The target is a bacterial peptidyl-prolyl cis-trans isomerase, or possibly one domain of it: MSKMYTSPPELRIDPAKNYTATLQTNKGEVEVEFFPADAPNTVNNFVCLAEDGYFDETPFHRIVKGFVIQGGDPTGTGSGGPGYQFNDETVTRDYERGILAMANAGPNTNGSQFFIVLDDLRGRLPKNYTIFGRVTGGLDVVDAIAETPTASGRSGEKSTPTEPVTLEKVTVSES

The starting design is a 64-residue minibinder: MKKIKELKDDNGEIVKAEIFEEDGKYYVRFYDKDGELLGEKEITEYYIKSNNLSLYNLRMMFFQ

Predicted structure:
């Protein structure tokens, strides 16, 4: 059952503090750190949704080997989101392996879908996707997710996992 | 269907995108290094003419 909201969460995080998370998946745990100084609204959105259980038992619904793994859509269709959109934040970092960034459908259309970069995309992906964190541990788990067999989905892209790949829970830590 | 543009990258799993036109509509096809079709999607003329025309950006935008 997907949760729906009417507006983005009010800023609850302190951008001067450190935020990390453990992403518990059916393939293992992934540790991430966030960049709240770079992308305060995006980090706040992710943290608020995570603490509200929005990401609980959500799929990595799109896997493109050598490119990204993508999740954060509780419907698993690629069309879902939290019921609101919010603005991009300036991209000051490069799309290196392990970067967390927001998927979107054009400028200022961020909802809840995010991706993890699998391979160096510097100079290949324009800076249109807000970067809000990076993997600090469990890249082997990310790779295991990325190796999941895929088939063509409704879009025609060969990216739909043929066995479950699930983000079970996100546990956020502040320091 | 008439191929109007080809985007190539010799790194990674996605090495080629071909852009086609048919009856005023535009399509992109993505291929791996073995020539396997990875995906196809209709795209608007805007993306063909913009500075956002790149193999990875087209894939990011149109296969969500």
């Amino acid at each position: 059952m997907s949760k729906m909201y009417t507006s983005p969460p009010e800023l609850r995080i302190d951008p001067a503090k450190n935020y990390t998370a453990t992403l518990q998946t059916n393939k293992g745990e992934v540790e991430v750190e966030f960049f709240p100084a770079d992308a305060p609204n995006t980090v706040n959105n992710f943290v608020c949704l995570a603490e509200d259980g929005y990401f609980d038992e959500t799929p990595f619904h799109r896997i493109v080997k050598g490119f990204v793994i993508q999740g954060g859509d509780p419907t698993g269709t690629g069309s879902g989101g939290p019921g609101y959109q919010f603005n991009d934040e300036t991209v000051t970092r490069d799309y290196e392996r392990g970067i967390l960034a927001m998927a979107n459908a054009g400028p200022n259309t961020n909802g809840s879908q995010f991706f993890i970069v699998l391979d160096d995309l510097r100079g290949r992906l324009p800076k249109n996707y807000t970067i809000f964190g990076r993997v600090t541990g469990g890249l082997d788990v990310v790779d295991a997710i990325a190796e999941t067999p895929t088939a063509s989905g409704r879009s025609g892209e060969k990216s739909t996992p043929t066995e479950p790949v699930t983000l079970e829970k996100v546990t956020v830590s502040e320091s | 269907m008439k191929k109007i543009k080809e985007l190539k990258d010799d790194n990674g799993e996605i090495v080629k995108a071909e852009i086609f036109e048919e009856d005023g509509k535009y399509y992109v096809r993505f291929y791996d290094k073995d020539g396997e079709l990875l995906g196809e999607k209709e795209i608007t003329e805007y993306y063909i003419k913009s500075n956002n025309l790149s193999l990875y950006n087209l894939r990011m935008m149109f296969f969500q």

The site combines a hydrophobic patch (target Phe67, Phe115, Leu121 and Tyr129) with charged neighbours (target Arg62, Arg124, Glu157 and Lys158). The binder meets it mainly through its second helix and C-terminal tail. All structures and effects on binding here are computational judgements about a predicted interface, and none is measured. Each variant edits the working design, meaning the best binder so far.

## E36M + R59E

Binder loop residue Glu36 pairs with target Lys158, while Arg59, in the binder's second helix, forms a salt bridge with target Glu157 and lies against Val64 and Phe67, near Arg62. What follows from E36M + R59E?

Predicted affinity is lower, and no reliable pose emerges. Glutamate might seem to suit target Arg62, but it may be repelled by Glu157. Both original salt bridges are also ruled out, so either edit could be responsible.

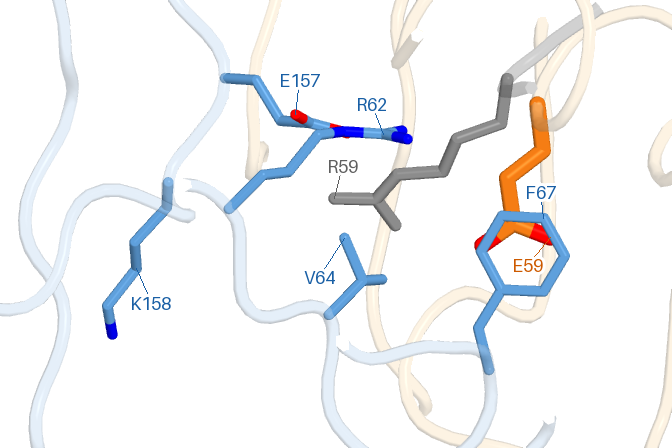
R59E is laid onto the earlier pose, with the old side chain gray, the new one orange, and target Arg62, Val64, Phe67, Glu157 and Lys158 blue. Each close-up shows one of several predicted models, with close polar atoms joined by dashes; the description keeps to bonds found in a majority of the models.

## G39A + R59Q

Gly39, in the binder's fourth strand, only grazes target Gly156 and Glu157. How does G39A + R59Q fare, with a neutral amide replacing the arginine that pairs with Glu157?

Predicted affinity is about level, and the working design stays. Binder Gln59 hydrogen-bonds to target Glu157 and keeps both the Phe67 contact and the backbone bond to Arg62, while binder Ala39 brushes target Ser155. Glutamine seems able to do much of arginine's job.

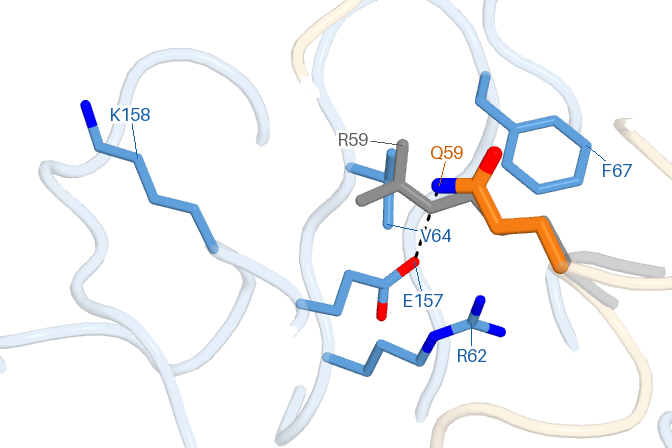
R59Q is shown among target Arg62, Phe67 and Glu157.

## G39A + Y56F

Tyr56, in the binder's second helix, rests against target Phe67, Leu121 and Arg124. What if it loses its hydroxyl alongside the same glycine edit, in G39A + Y56F?

The variant comes out behind in the prediction, with its placement uncertain. G39A was tolerated beside R59Q, so suspicion falls on Y56F, although no modelled hydrogen bond to the target explains a need for the hydroxyl.

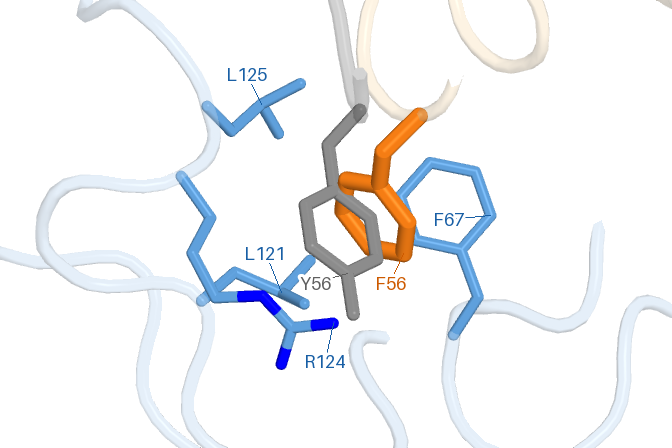
Y56F appears beside target Phe67, Leu121, Arg124 and Leu125.

## L38R + M60Q

Binder strand residue Leu38 bonds backbone to backbone with target Lys158, and the binder's helical Met60 sits against target Phe67, Phe115 and Tyr129. What does the more polar pair L38R + M60Q do?

It lowers predicted affinity and leaves no dependable pose. An amide probably suits the aromatic pocket less than methionine does, and the new arginine may be repelled by target Lys158.

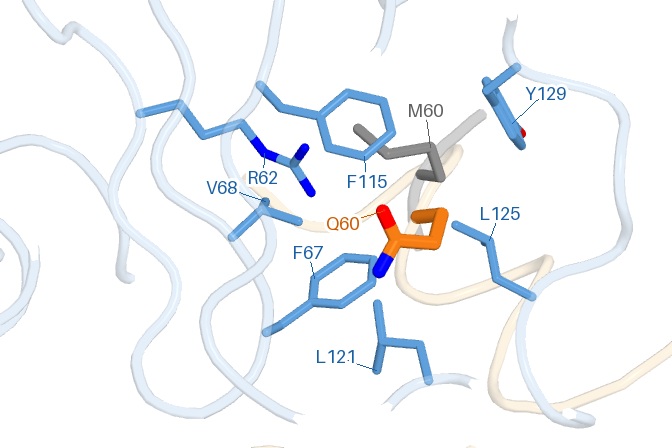
M60Q is overlaid on the earlier pose, near target Phe67, Phe115 and Tyr129.

## E13D + S54T

In the binder's loops, Glu13 touches target Lys65 and Gly66, and Ser54 hydrogen-bonds to the backbone of target Arg124. Do the conservative edits E13D + S54T matter?

The variant comes out ahead in the prediction and becomes the working design. Binder Thr54 keeps the bond, and Asp13 now just skims target Lys158. Binder Tyr46 gains a hydrogen bond to target Asn128, while binder Asp9 and Asn11 lose contact with target Arg124. Threonine's branch may steady its loop, but neither edit is tested alone.

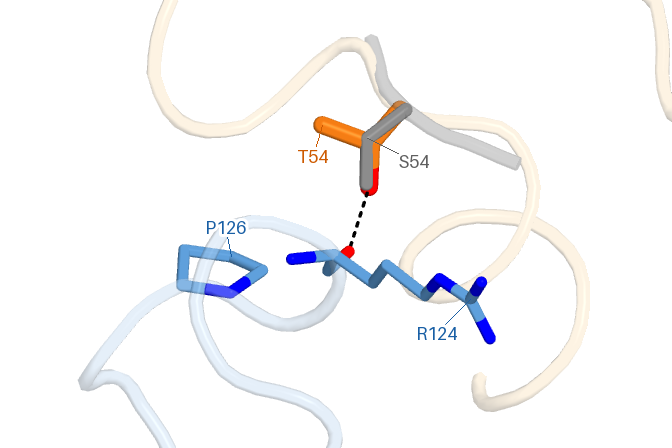
S54T is shown with target Arg124 and Pro126.

## N57Q

Asn57, in the binder's second helix, lies against target Pro126 and hydrogen-bonds to Tyr129. What comes of lengthening it by one methylene, in N57Q?

Predicted affinity is much lower, and the binder cannot be placed with confidence. In this setting, the longer amide may overshoot its partner, target Tyr129.

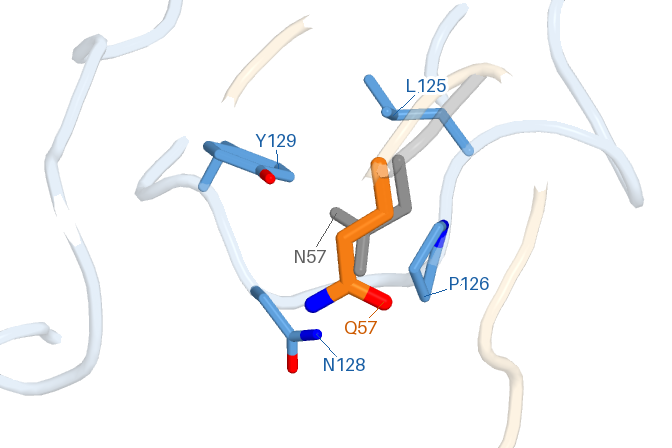
N57Q appears near target Pro126, Asn128 and Tyr129.

## R59N + Q64K

Binder Arg59 still pairs with target Glu157. The binder's terminal Gln64 bonds through its backbone to target His61 and through its side chain to the backbone of Asn104. Where does R59N + Q64K land?

It lands far behind in the prediction, without a settled pose. Asparagine may be too short to reach target Glu157 as glutamine did, and lysine may substitute poorly for the terminal amide.

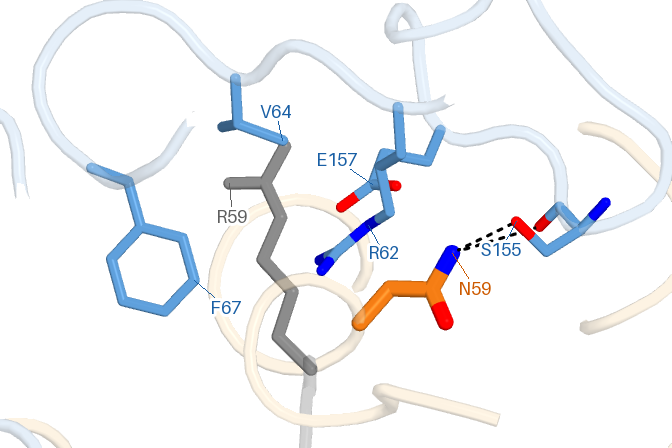
R59N is drawn with target Arg62, Phe67 and Glu157.

## Y46M + Q64S

Tyr46, in the binder's first helix, touches target Pro107 and bonds to Asn128. What is the effect of Y46M + Q64S, which also shortens the side chain reaching target Asn104?

Predicted affinity is lower and the pose is doubtful. Methionine lacks tyrosine's hydroxyl and serine has less reach than glutamine, so either edit could cost a hydrogen bond.

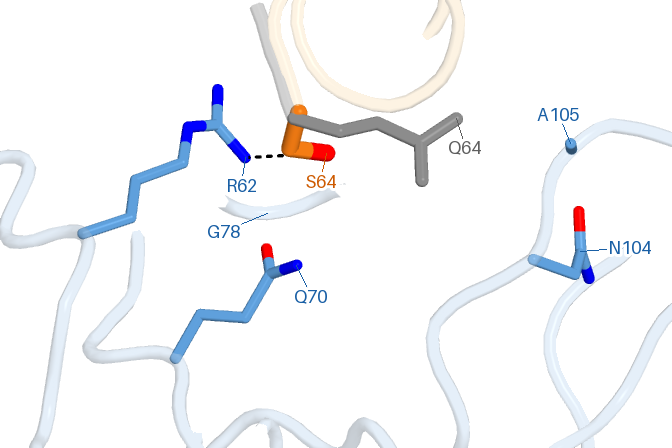
Q64S is shown near target Gln70, Asn104 and Ala105.

## R59E + M60E

Binder Arg59 and Met60 both touch target Phe67, with the methionine extending to Phe115 and Tyr129. How does the site respond to R59E + M60E?

The prediction puts this variant far behind and finds no convincing pose. Burying a charge among aromatic rings is probably costly, and binder Glu59 would again face target Glu157.

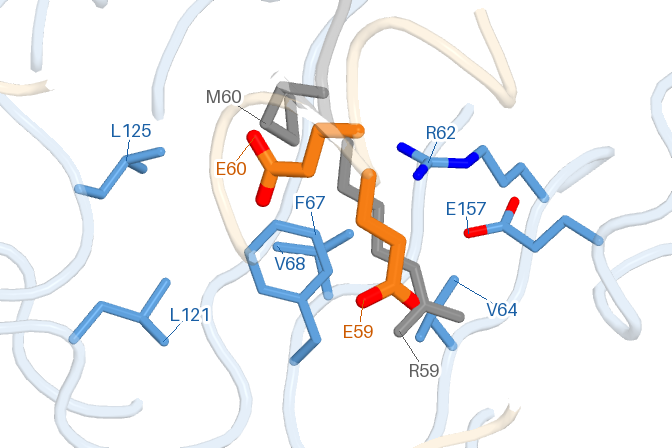
R59E + M60E is laid onto the earlier pose, beside target Arg62, Phe67, Leu125 and Glu157.

## L38K + F63M

Binder Leu38 now only brushes target Ser155 and Gly156. Phe63, in the binder's tail, leans on target Ser155 and Glu157 and bonds through its backbone to Arg62. What does L38K + F63M bring?

Predicted affinity is far lower, with no trustworthy placement. The rigid ring may brace the tail in a way flexible methionine cannot, though the lysine could also contribute.

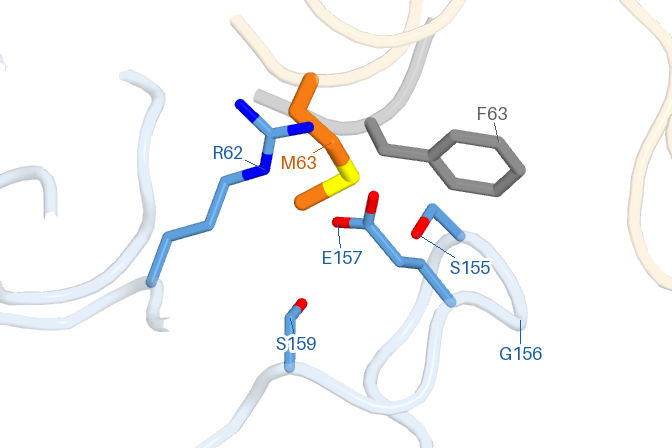
F63M appears with target Arg62, Ser155 and Glu157.

## G12L

Binder loop residue Gly12 makes no lasting contact with the target. What happens when G12L gives it a side chain?

Predicted affinity is higher, and the edit is carried forward. Binder Leu12 settles against target Gly66 and Phe67, and binder Asp9 regains its salt bridge with target Arg124. Leucine probably helps by covering more of the hydrophobic patch.

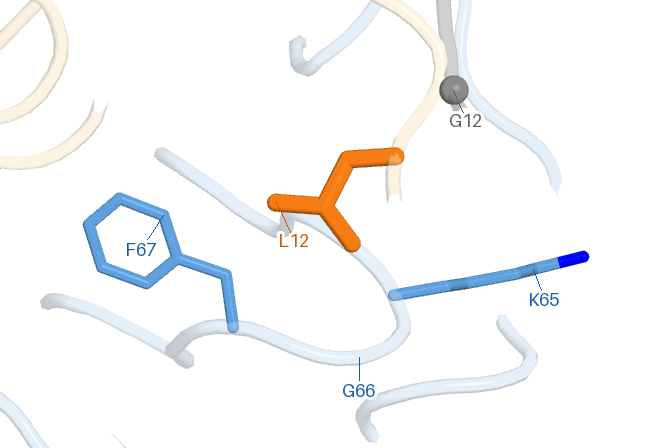
G12L is shown beside target Lys65, Gly66 and Phe67.

## I19V + I48V

Neither Ile19, in the binder's second strand, nor Ile48, in its first helix, consistently touches the target. Does trimming both, in I19V + I48V, change anything?

The pair comes out ahead in the prediction and joins the working design. Neither valine makes a steady contact with the target, so contacts do not explain the gain. A shift in the binder's own packing is one possibility.

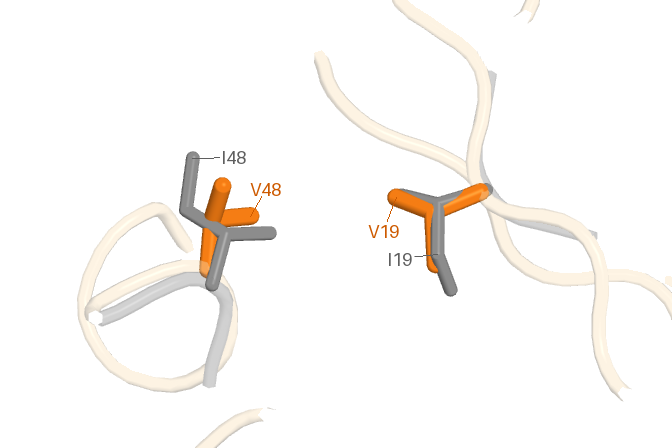
I19V + I48V is shown with no target residue close enough to draw.

## N57Q + M61E

In the binder's second helix, Asn57 touches target Pro126 and bonds to Tyr129, which binder Met61 scarcely reaches. How does N57Q + M61E turn out?

Predicted affinity is higher, and both edits are kept. Binder Glu61 hydrogen-bonds to target Tyr129 and the Gly106 backbone, while binder Gln57 retains only the Pro126 contact. Binder Thr54 and Tyr56 gain packing against target Arg124 and Leu125, respectively, though hydrogen bonds to target Asn128 are lost.

N57Q alone fell far behind on an earlier working design. Glutamate may make it acceptable by taking over the bond to target Tyr129, which suggests that an edit's value depends on its neighbours.

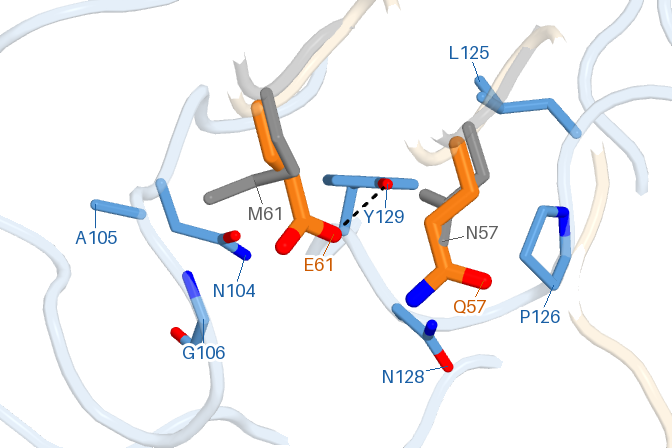
N57Q + M61E appears among target Gly106, Pro126, Asn128 and Tyr129.

## Y56F + R59K

Binder Tyr56 lies against target Phe67, Leu121, Arg124 and Leu125, and binder Arg59 against target Val64, Phe67 and Glu157. What results from swapping in close relatives, Y56F + R59K?

The variant comes out far behind in the prediction. Binder Phe56 keeps the same partners, and Lys59 keeps the salt bridge but loses target Val64. Elsewhere, hydrogen bonds to target Gly106 and His61 disappear, as does packing against Gly66. The local changes look too small to explain the drop, so the binder may sit differently overall.

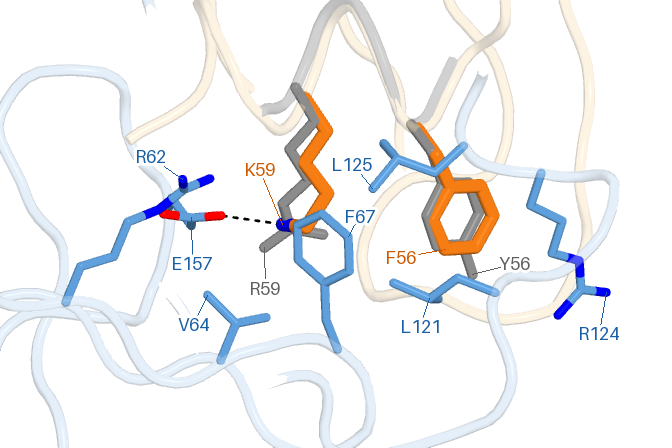
Y56F + R59K is drawn with target Val64, Phe67, Leu121, Arg124 and Glu157.

## T54N + Q64R

Binder Thr54 rests on target Arg124 and bonds to its backbone, while binder Gln64 bonds to the backbone of target Asn104. Which way does T54N + Q64R move the prediction?

Predicted affinity is lower. Binder Asn54 keeps the bond but loses the packing, and binder Arg64 lies against target Asn104 and Ala105 without glutamine's side-chain bond. A new hydrogen bond from binder Tyr47 to the backbone of target Ala105 apparently does not compensate.

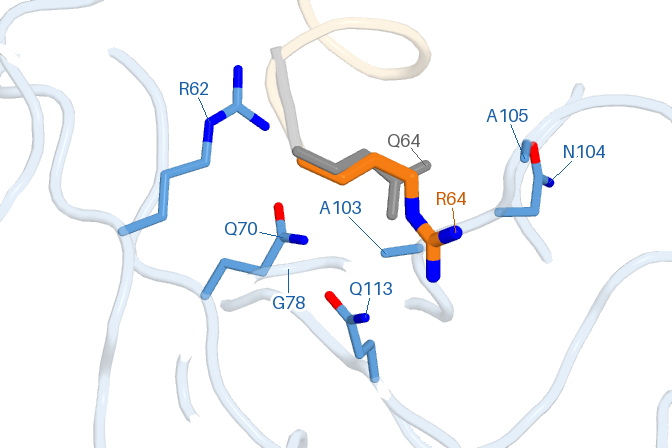
Q64R is shown near target Gln70, Asn104, Ala105 and Gln113.

## D9Y + F63S

Asp9, in the binder's first strand, forms a salt bridge with target Arg124, and binder Phe63 covers target Ser155 and Glu157. What becomes of D9Y + F63S?

Its predicted affinity is much lower, and its pose is unresolved. Tyrosine cannot supply the charge, nor serine the broad packing surface, and either loss could account for the result.

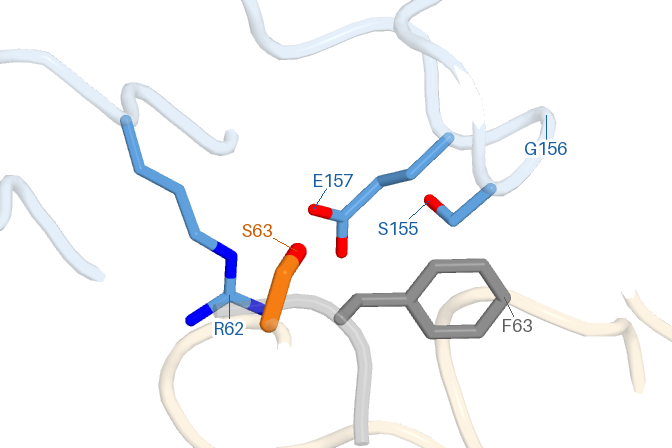
F63S appears beside target Arg62, Ser155, Gly156 and Glu157.

## Q57L + E61M

Binder Gln57 touches target Pro126, and binder Glu61 bonds to target Gly106 and Tyr129. How does the hydrophobic pair Q57L + E61M compare?

It falls far behind in the prediction. Binder Leu57 lies against target Pro126 and Tyr129, but binder Met61 hardly meets that tyrosine, and binder Asp9 and Asn11 lose packing against target Arg124. Neither new side chain offers target Tyr129 a good hydrogen-bond partner, a plausible reason for the loss.

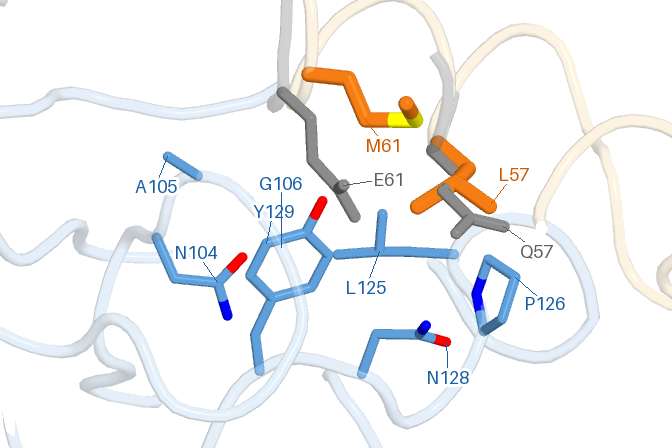
Q57L + E61M is shown with target Gly106, Pro126 and Tyr129.

## What the target wants

The best design carries G12L + E13D + I19V + I48V + S54T + N57Q + M61E. Its interface is confidently modelled, and its predicted affinity is far higher than the starting design's.

Its sequence is: MKKIKELKDDNLDIVKAEVFEEDGKYYVRFYDKDGELLGEKEITEYYVKSNNLTLYQLRMEFFQ

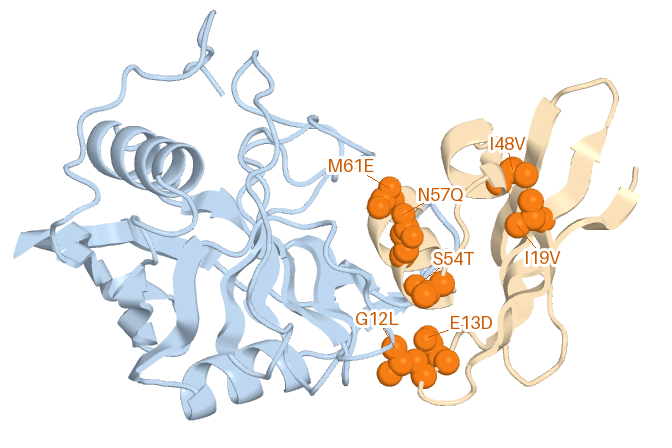
The final complex shows the target in pale blue and the binder in pale orange, with side chains that differ from the start as orange spheres.

The predictions favor a hydrophobic centre, with binder Tyr56 and Met60 on the patch around target Phe67 and binder Leu12 extending the cover. G12L is the only gain traced to a single edit. Most other preferences are inferred from paired edits.

Around that centre, they favor polar side chains with suitable reach. Target Tyr129 appears to want a hydrogen-bond partner, supplied by binder Asn57 or, in the best design, Glu61 beside Gln57. Target Glu157 is well served by arginine or glutamine at binder position 59, and target Arg124 by binder Asp9 and Thr54. In the binder's tail, the predictions favor the ring of Phe63 and the amide of Gln64.

They weigh against a polar or charged residue at binder position 60, an acid at 59, a positive charge at 38, and hydrophobic residues at both 57 and 61. Even conservative edits call for care: both variants containing Y56F come out behind in the prediction, although one keeps the ring's packing partners.